User: What is this Paenibacillus target, a DUF7674 domain-containing protein, and where does the antibody sit on it? These are the sequences I'm starting from.
Target: MELNQEFLGHVFFGDEVATYVEGLLRENDDTEQIENFFNFFEWMATQTSLYIVQVLSTTILYDLGGYTYILQKAQSYMKPHTKRLSQEIEDLHSGKYFS
Starting antibody, heavy and light variable domains: VH: QVQLQQSGAELARPGASVKLSCKASGYTFTEYNMSWVKQRTGQGLEWIGENSIYDDKIYHNEKFRGKATLTADKSSSTAYVQLSSLTSEDSAVYFCARRRRIGPLDYWGQGTLVTVSA VL: DVLMTQTPLSLPVSLGDQASISCRSSQSLLHEYVPQYLEWYLQKPGQSPKLLIYKASNRASGVPDRFSGSGSGTDFTLKISRVEAEDLGVYYCFQTFKRPLTFGGGTKLEIK

In silico complex, binder last:
Amino acid sequence: MELNQEFLGHVFFGDEVATYVEGLLRENDDTEQIENFFNFFEWMATQTSLYIVQVLSTTILYDLGGYTYILQKAQSYMKPHTKRLSQEIEDLHSGKYFS
Amino acid sequence: QVQLQQSGAELARPGASVKLSCKASGYTFTEYNMSWVKQRTGQGLEWIGENSIYDDKIYHNEKFRGKATLTADKSSSTAYVQLSSLTSEDSAVYFCARRRRIGPLDYWGQGTLVTVSA
Amino acid sequence: DVLMTQTPLSLPVSLGDQASISCRSSQSLLHEYVPQYLEWYLQKPGQSPKLLIYKASNRASGVPDRFSGSGSGTDFTLKISRVEAEDLGVYYCFQTFKRPLTFGGGTKLEIK
């Protein structure tokens, strides 16, 4: 899968992919298709190209993180590398309670 | 159509408390965080904190610890900020504004003026 | 806390002029896995603030393309290519990278 150069066109689709997957998660629909998407995200997360990893993190994971309900569902499908990226993003945004 | 309708102006004495409301409509209330923003007359904006409505987590600016208490009522789609032990420094317009869990303050209420005077 | 510093405090312009507003953060907003959580808002007199720009350079829905955001790390700029009367008011930058979320001090865009 040659993804760096051919994925330049797909950067513009990261937000569209996220919107589609959000819809599947919201409806609890077509779990096989959801699994296929999260396998693809895991493939992206494991690439040595920082560009590919950043497409996943700054568009797809950013958008899936916009609603607590959707994020929780998405995390149940995440594979290890995707989950680690998601948790790193969450650690930036969750902050701490004022104690 | 998204609306955040805030409660009316408050006049209070020092040491009192007031509770301001922000009623949301036109969207699913629990899908967004509700932030509160303070603006003193002729001055800039300060973020007070936010309520993550879905899971009831509260994130406060340390500056407002003990001053502002954020709550919400999911059944009425209404967010609240209670300001305690009022002083003249609390005289300001208070805005509610929503944001996705990650994202900008995309819709704001009209603001509630609080005046604290002896 | 991330301190957001805006310059200038007041920016007098003629209608049709280009305007440029600067925002600097006391800490870098760069992270290798997230977009830059930097936003711009306009507050017109007597009104609530309204979102113009998010993720440093993305225009919010309904915002004219004469508004553009740019910058990276600690240095961010809002540009208005041709100022119109409806653009007058106070502009605020805002960071949502680290809590507490913090606004810049504001830049008043006003007619000469």

Advisor: It is a bacterial protein classed by a domain of unknown function, and the sequence shown may be just one domain of it. Structures and binding effects alike are computed here, from structure-based prediction; none is measured. Residue numbers run sequentially along each chain.

The site is mostly helical, with Tyr67 in a loop. It mixes greasy and aromatic residues (Leu50, Tyr62, Ile89, Leu92) with acidic ones (Glu22, Glu88, Glu90). The heavy chain covers mainly Tyr62 to Tyr69, plus Arg26 and Glu90. The light chain lies over Leu50 to Tyr62 and Leu85 to Ser94.

User: Take light H31D, in CDR-L1. His31 packs against the target's Leu92. How does the mutant compare with the current lead, which is the starting design?

Advisor: It probably underperforms the lead, by a plain margin. Asp31 still packs against Leu92, so that contact survives. The added negative charge may sit poorly on a surface that carries Glu88 and Glu90. The starting design stays the lead.

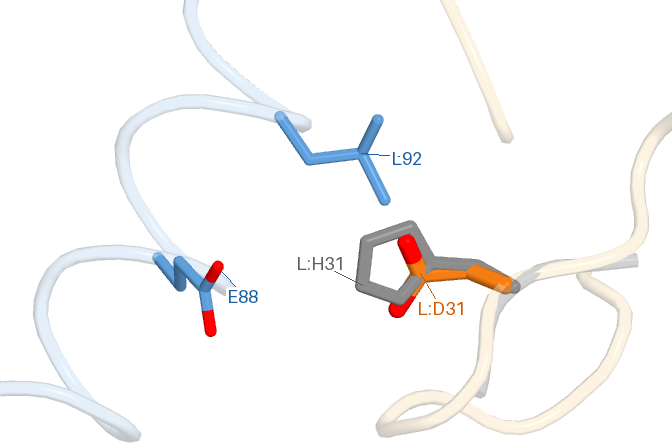
Light H31D beside the target's Glu88 and Leu92, with the old side chain in gray, the new one in orange and target residues in blue. The close-ups each come from a single predicted structure, whose polar contacts are dashed; the text goes by what most predictions agree on, which may be fewer bonds.

User: Is the effect of heavy Y32R + light F97L on affinity positive, negative or null? Heavy Tyr32, in CDR-H1, packs on the target's Tyr67. Light Phe97, in CDR-L3, only grazes Leu92.

Advisor: Null, as predicted. Arg32 keeps the packing on Tyr67 and adds a hydrogen bond to it, while Leu97 grazes Leu92 as Phe97 did. A long arginine can probably cover an aromatic ring about as well as tyrosine does. Neither edit is carried forward.

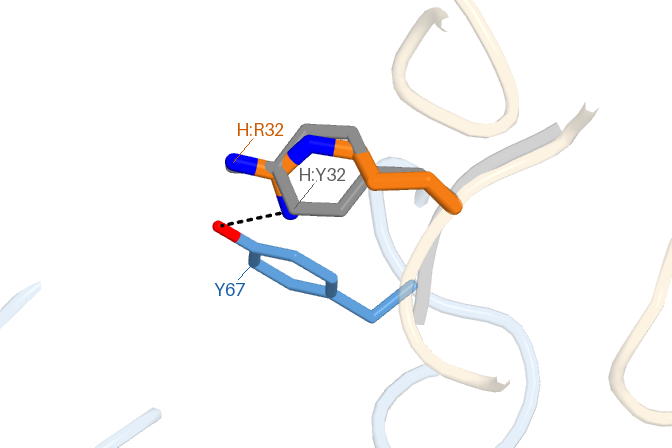
Heavy Y32R next to the target's Tyr67.

User: Suppose someone swapped in heavy R101K + light T96F. Arg101, in CDR-H3, forms a salt bridge with the target's Glu90, its side chain hydrogen-bonds the backbone of Gly65, and its own backbone pairs with that of Gly66. It also packs on Gly66 and Thr68. Light Thr96, in CDR-L3, makes slight contact with His93. Would that be an upgrade?

Advisor: No, the prediction is more of a wash. Lys101 keeps the Glu90 salt bridge, the Gly66 pairing and the packing. It loses the Gly65 bond, and its backbone now bonds to His93. Phe96 finds no steady contact. Lysine's matching positive charge may be why so little changes. The lead is unchanged.

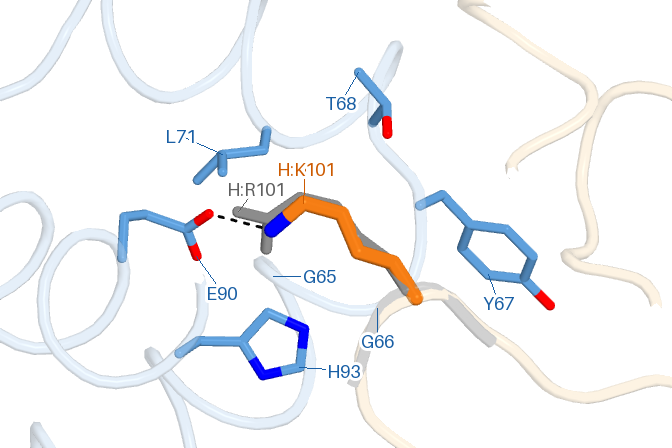
Heavy R101K among the target's Gly65, Gly66, Thr68, Glu90 and His93.

User: Describe the change in predicted affinity from heavy I102T + light F97S. Ile102, in CDR-H3, packs on the target's Tyr62, Gly65 and His93, and light Phe97 is the residue grazing Leu92.

Advisor: Predicted affinity falls, plainly. The model places neither Thr102 nor Ser97 with confidence, so there are no new contacts to read. Both edits replace a greasy side chain with a small polar one, a likely handicap here, though the pair can't show which costs more. The lead stands.

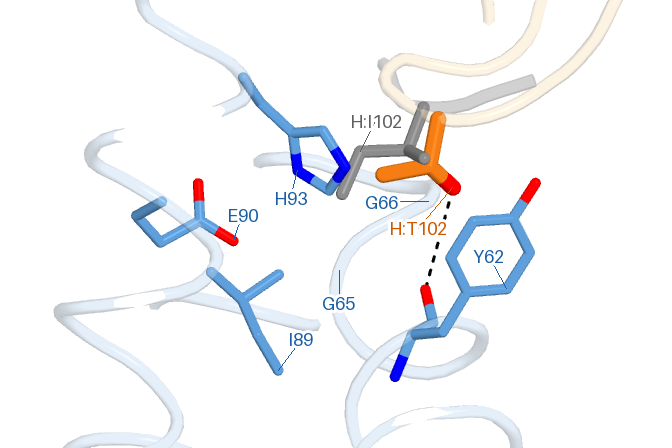
Heavy I102T facing the target's Tyr62, Gly65 and His93.

User: Does heavy R101Y, alone, reduce the binder's affinity for the target? It would replace the arginine that holds Glu90 and the Gly65–Gly66 backbone.

Advisor: Yes, predicted affinity seems to decrease, and by a lot. Tyr101 has no reliable placement. The likeliest reason is charge: neutral tyrosine can't form a salt bridge with Glu90. Arg101 stays in the lead.

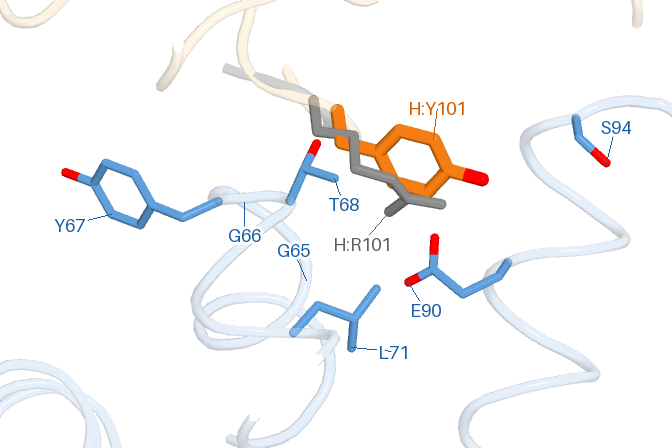
Heavy R101Y near the target's Gly65, Gly66, Thr68 and Glu90.

User: Evaluate heavy R101Q + light Y37T against the current lead. Arg101 has the contacts already described. Light Tyr37, in CDR-L1, packs on the target's Tyr62 and His93 and hydrogen-bonds His93.

Advisor: The mutant probably underperforms the lead, plainly so. Gln101 keeps the backbone pairing with Gly66 and bonds to Thr68, but the Glu90 salt bridge is gone. Thr37 still packs on Tyr62 and loses His93, while light Lys55 gains a salt bridge with Asp63. The missing charge at 101 probably hurts, but this pair alone can't apportion the loss. Neither edit is kept.

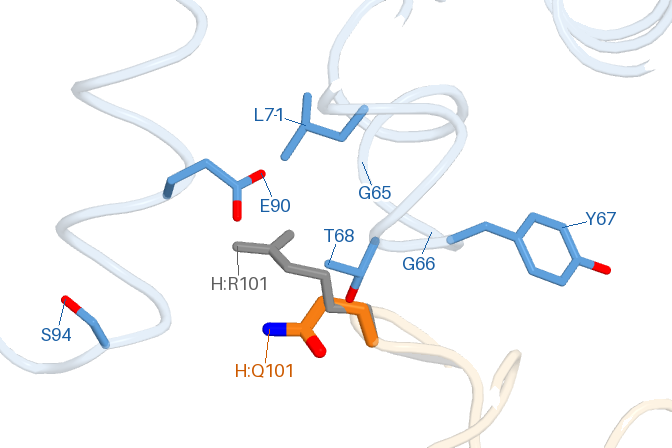
Heavy R101Q, from the double mutant, by the target's Gly65, Gly66, Thr68 and Glu90.

User: Then is the effect of heavy R101Q by itself positive, negative or null? Light Tyr37 stays, and the arginine's contacts with Glu90, Gly65 and Gly66 are again at stake.

Advisor: Negative, again by a plain predicted margin. Gln101 can't be placed confidently this time. The result fits the idea that a neutral side chain can't replace arginine opposite Glu90. R101Q is costly without Y37T, whose own effect remains unknown. The starting design is still the lead.

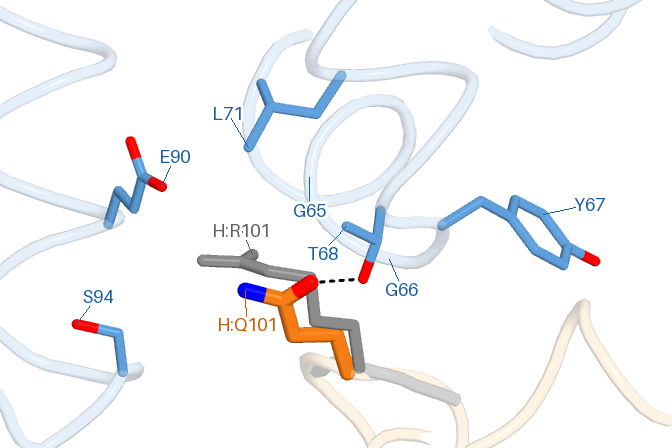
Heavy R101Q, as a single edit, by the target's Gly65, Gly66, Thr68 and Glu90.

User: Suppose someone swapped in light E32P + light V34G, both in CDR-L1. Glu32 packs on the target's Leu50, and its backbone hydrogen-bonds Gln54. Val34 packs on Ile89 and Leu92. Would that be an upgrade for binding?

Advisor: Yes, a large upgrade, by prediction. Pro32 keeps the backbone bond to Gln54, and Gly34 merely brushes Thr58. Elsewhere, heavy Arg101 now packs on Gly65, light Tyr37 on Leu92, and the light Lys55 side chain bonds to the backbone of Thr58. Removing a negative charge beside greasy Leu50 may help, but the two edits share the credit. Both carry forward in the new lead.

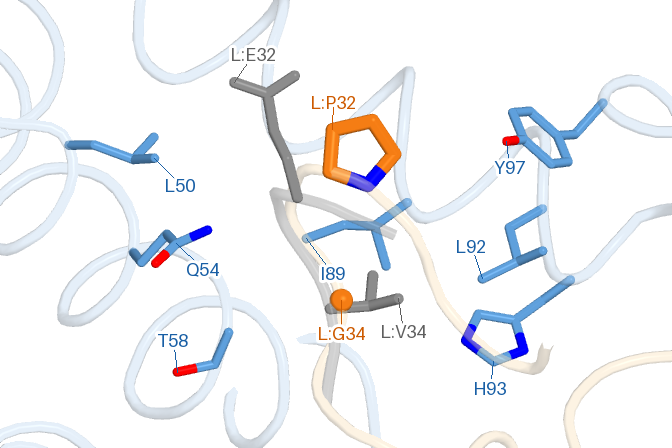
Light E32P and V34G near the target's Leu50, Gln54, Thr58, Ile89 and Leu92.

User: Describe the change in predicted affinity from heavy I102L + light Q36N on that new lead. Ile102 packs on the target's Tyr62, Gly65 and His93. Light Gln36, in CDR-L1, has no steady target contact.

Advisor: Predicted affinity falls sharply. Yet Leu102 keeps all of that packing and adds a backbone hydrogen bond to Tyr62, and Asn36 touches nothing steadily. Heavy Arg101 does lose packing on Gly65, Tyr67 and Thr68, but the contacts don't account for so large a drop. Both edits are dropped.

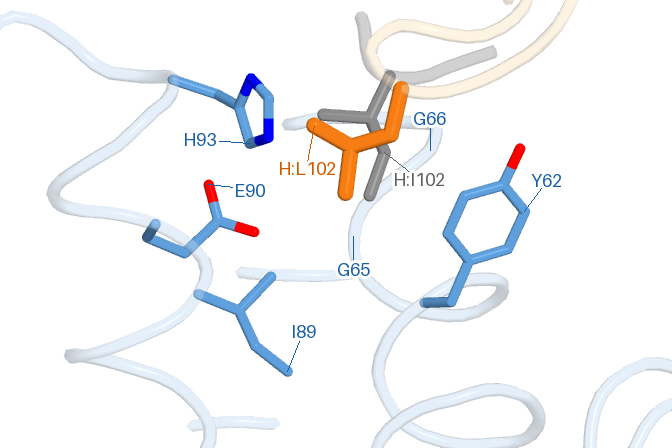
Heavy I102L, from the mutant with light Q36N, facing the target's Tyr62, Gly65 and His93.

User: Does heavy Y32F + heavy Y54W reduce the binder's affinity? In the current lead, Tyr32 packs on and hydrogen-bonds the target's Tyr67, and Tyr54, in CDR-H2, packs on Thr68.

Advisor: Yes, predicted affinity seems to drop a long way. Phe32 still packs on Tyr67 but, with no hydroxyl, loses the hydrogen bond. Trp54 still packs on Thr68. The lost bond may contribute, though it hardly explains the size of the fall, and the two edits aren't separated. The lead keeps both tyrosines.

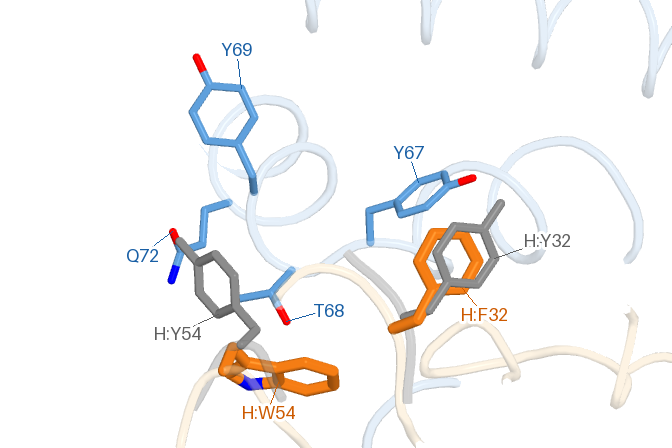
Heavy Y32F and Y54W beside the target's Tyr67, Thr68 and Tyr69.

User: Evaluate heavy I102L + light L101Y against the current lead. I102L returns with a new partner: light Leu101, in CDR-L3, which has no steady contact with the target.

Advisor: This mutant probably outperforms the lead, by a plain margin. Leu102 again packs on Tyr62, Gly65 and His93 and gains the backbone bond to Tyr62. Tyr101 touches nothing steadily. Since I102L looks much the same at the interface in both mutants, the difference seems to lie with its partners, and the contacts don't say why. Both edits join the lead.

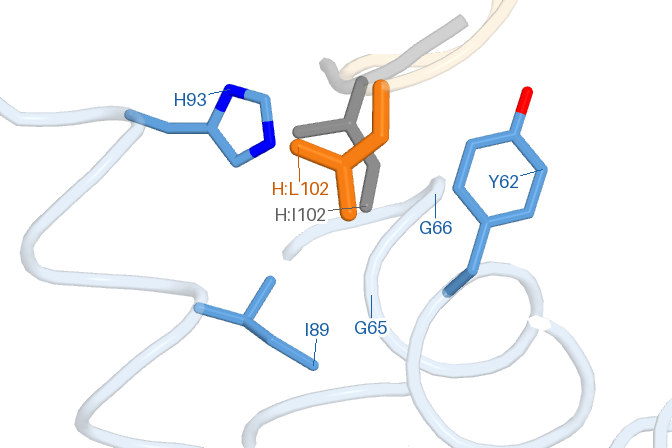
Heavy I102L, from the mutant with light L101Y, facing the target's Tyr62, Gly65 and His93.

User: Is the effect of heavy R101N + light P35D positive, negative or null? Arg101 still bridges to Glu90 and bonds with Gly65 and Gly66. Light Pro35, in CDR-L1, packs on the target's Thr58 and Tyr62.

Advisor: Negative, and the predicted loss is large. Neither Asn101 nor Asp35 gets a confident placement. One edit removes a positive charge facing Glu90 and the other adds a negative one near Tyr62. Either could hurt, and the pair doesn't separate them. The lead holds.

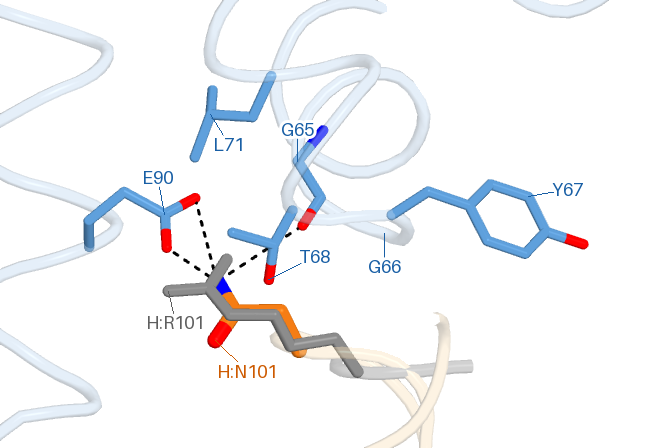
Heavy R101N near the target's Gly65, Gly66 and Glu90.

User: Suppose someone swapped in heavy E31D + heavy R101N. Glu31, in CDR-H1, forms a salt bridge with the target's Arg26 and packs on Tyr67, but lies close to Glu22, a like charge. Would that be an upgrade?

Advisor: No, a steep downgrade in the prediction. Asp31 keeps the Arg26 bridge and the Tyr67 packing. Asn101 keeps its bonds to Gly65 and Gly66, and reaches Glu90 through a hydrogen bond instead of a salt bridge. That weaker, uncharged link is a plausible cause, though E31D may share the blame. Neither edit is kept.

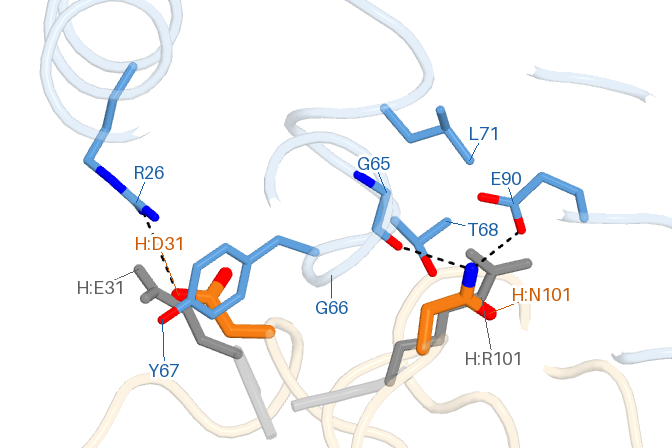
Heavy E31D and R101N with the target's Arg26, Gly65, Gly66, Tyr67 and Glu90.

User: Describe the change in predicted affinity from light G34T. The glycine in the current lead barely reaches the target's Thr58.

Advisor: Predicted affinity rises, by a plain step. Thr34 packs on Ile89 and Leu92. Heavy Arg101 gains packing on His93 and the light Arg99 side chain bonds to it, while light Tyr37 lets go of that histidine. Most likely, threonine fills space that glycine leaves open. As a single edit, it earns the credit itself and joins the lead.

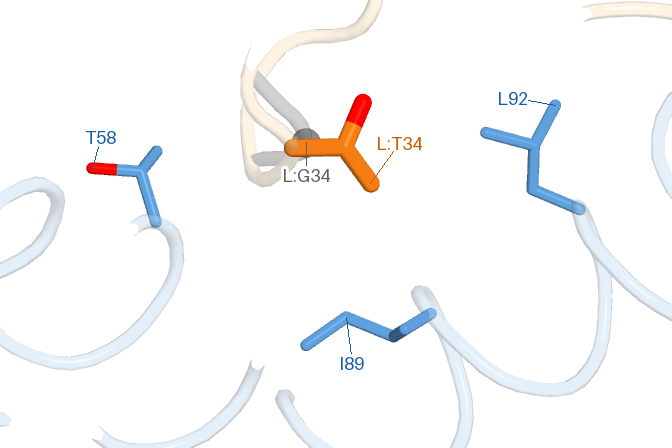
Light G34T against the target's Thr58, Ile89 and Leu92.

User: Does heavy Y59F + heavy L102F reduce the binder's affinity? Tyr59, in CDR-H2, just grazes the target's His93. Leu102 packs on Tyr62, Gly65 and His93, with its backbone bonded to Tyr62.

Advisor: Yes, predicted affinity seems to decrease greatly. Phe102 keeps every one of those contacts and adds packing on Ile89, while Phe59 has no steady contact. Phenylalanine's bulk may fit badly at 102, but the contacts don't show it, and the edits came together. The lead is unchanged.

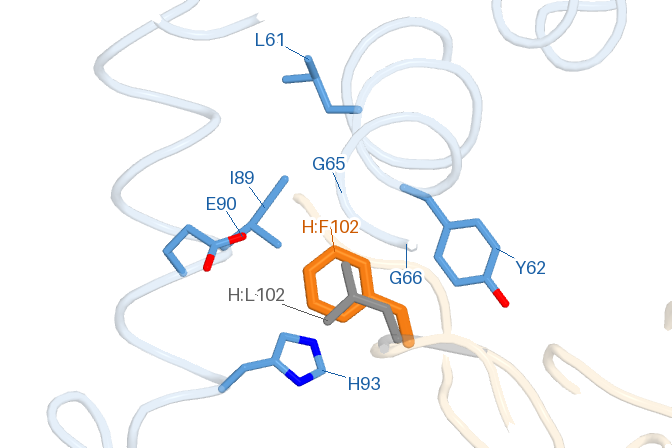
Heavy L102F among the target's Tyr62, Gly65, Ile89 and His93.

User: Evaluate heavy L102R + light R99S against the current lead. Leu102 has the contacts just given, and light Arg99, in CDR-L3, hydrogen-bonds both the side chain and the backbone of the target's His93.

Advisor: The mutant probably underperforms the lead by a wide margin. Arg102 even gains a salt bridge with Glu90, but Ser99 loses both His93 bonds and only skims Phe98. Serine is probably too short to replace arginine there, though the share owed to L102R is unknown. Neither edit is adopted.

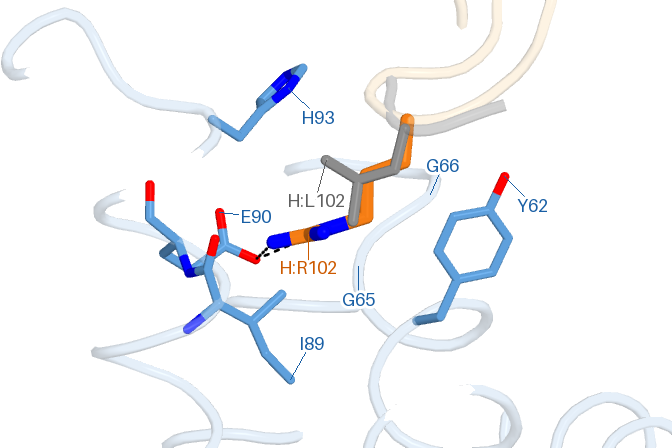
Heavy L102R near the target's Tyr62, Ile89, Glu90 and His93.

User: So which design comes out best overall?

Advisor: The lead that took in light G34T. Relative to the start it carries heavy I102L and light E32P + V34T + L101Y, and its predicted binding is far stronger.
Best design, heavy and light variable domains: VH: QVQLQQSGAELARPGASVKLSCKASGYTFTEYNMSWVKQRTGQGLEWIGENSIYDDKIYHNEKFRGKATLTADKSSSTAYVQLSSLTSEDSAVYFCARRRRLGPLDYWGQGTLVTVSA VL: DVLMTQTPLSLPVSLGDQASISCRSSQSLLHPYTPQYLEWYLQKPGQSPKLLIYKASNRASGVPDRFSGSGSGTDFTLKISRVEAEDLGVYYCFQTFKRPYTFGGGTKLEIK

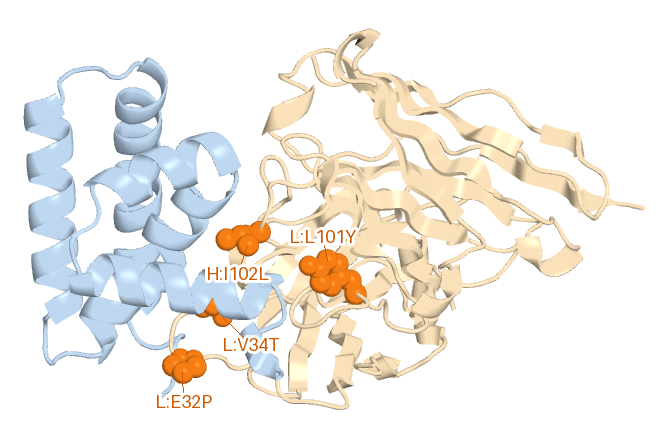
The whole complex, target in pale blue and binder in pale orange, with the side chains that differ from the start as orange spheres.

User: What does this target want from a binder?

Advisor: Above all, the predictions favor a positive charge at heavy 101, facing Glu90. Lysine holds level there, in a pair, while tyrosine and glutamine lose on their own and asparagine sits in two pairs that fall far.

Heavy 102, over Tyr62 and His93, seems to want a mid-sized greasy side chain. Leucine is in the best design but also in one losing pair, and threonine, phenylalanine and arginine appear only in losing pairs, so that lesson is tentative.

At light 34, a small side chain that packs on Ile89 and Leu92 is favored: threonine clearly beats glycine. Negative charge is best avoided at light 31, and perhaps at 32 and 35, where the evidence comes from pairs.

Heavy Tyr32 and Tyr54 are worth keeping together over Tyr67 and Thr68, although arginine at 32 looks tolerable. Light Arg99, which holds His93, is also a cautious keep. Finally, light 36 and 101 touch nothing steadily, yet pairs that include them move in opposite directions, so residues away from the contact surface deserve care too.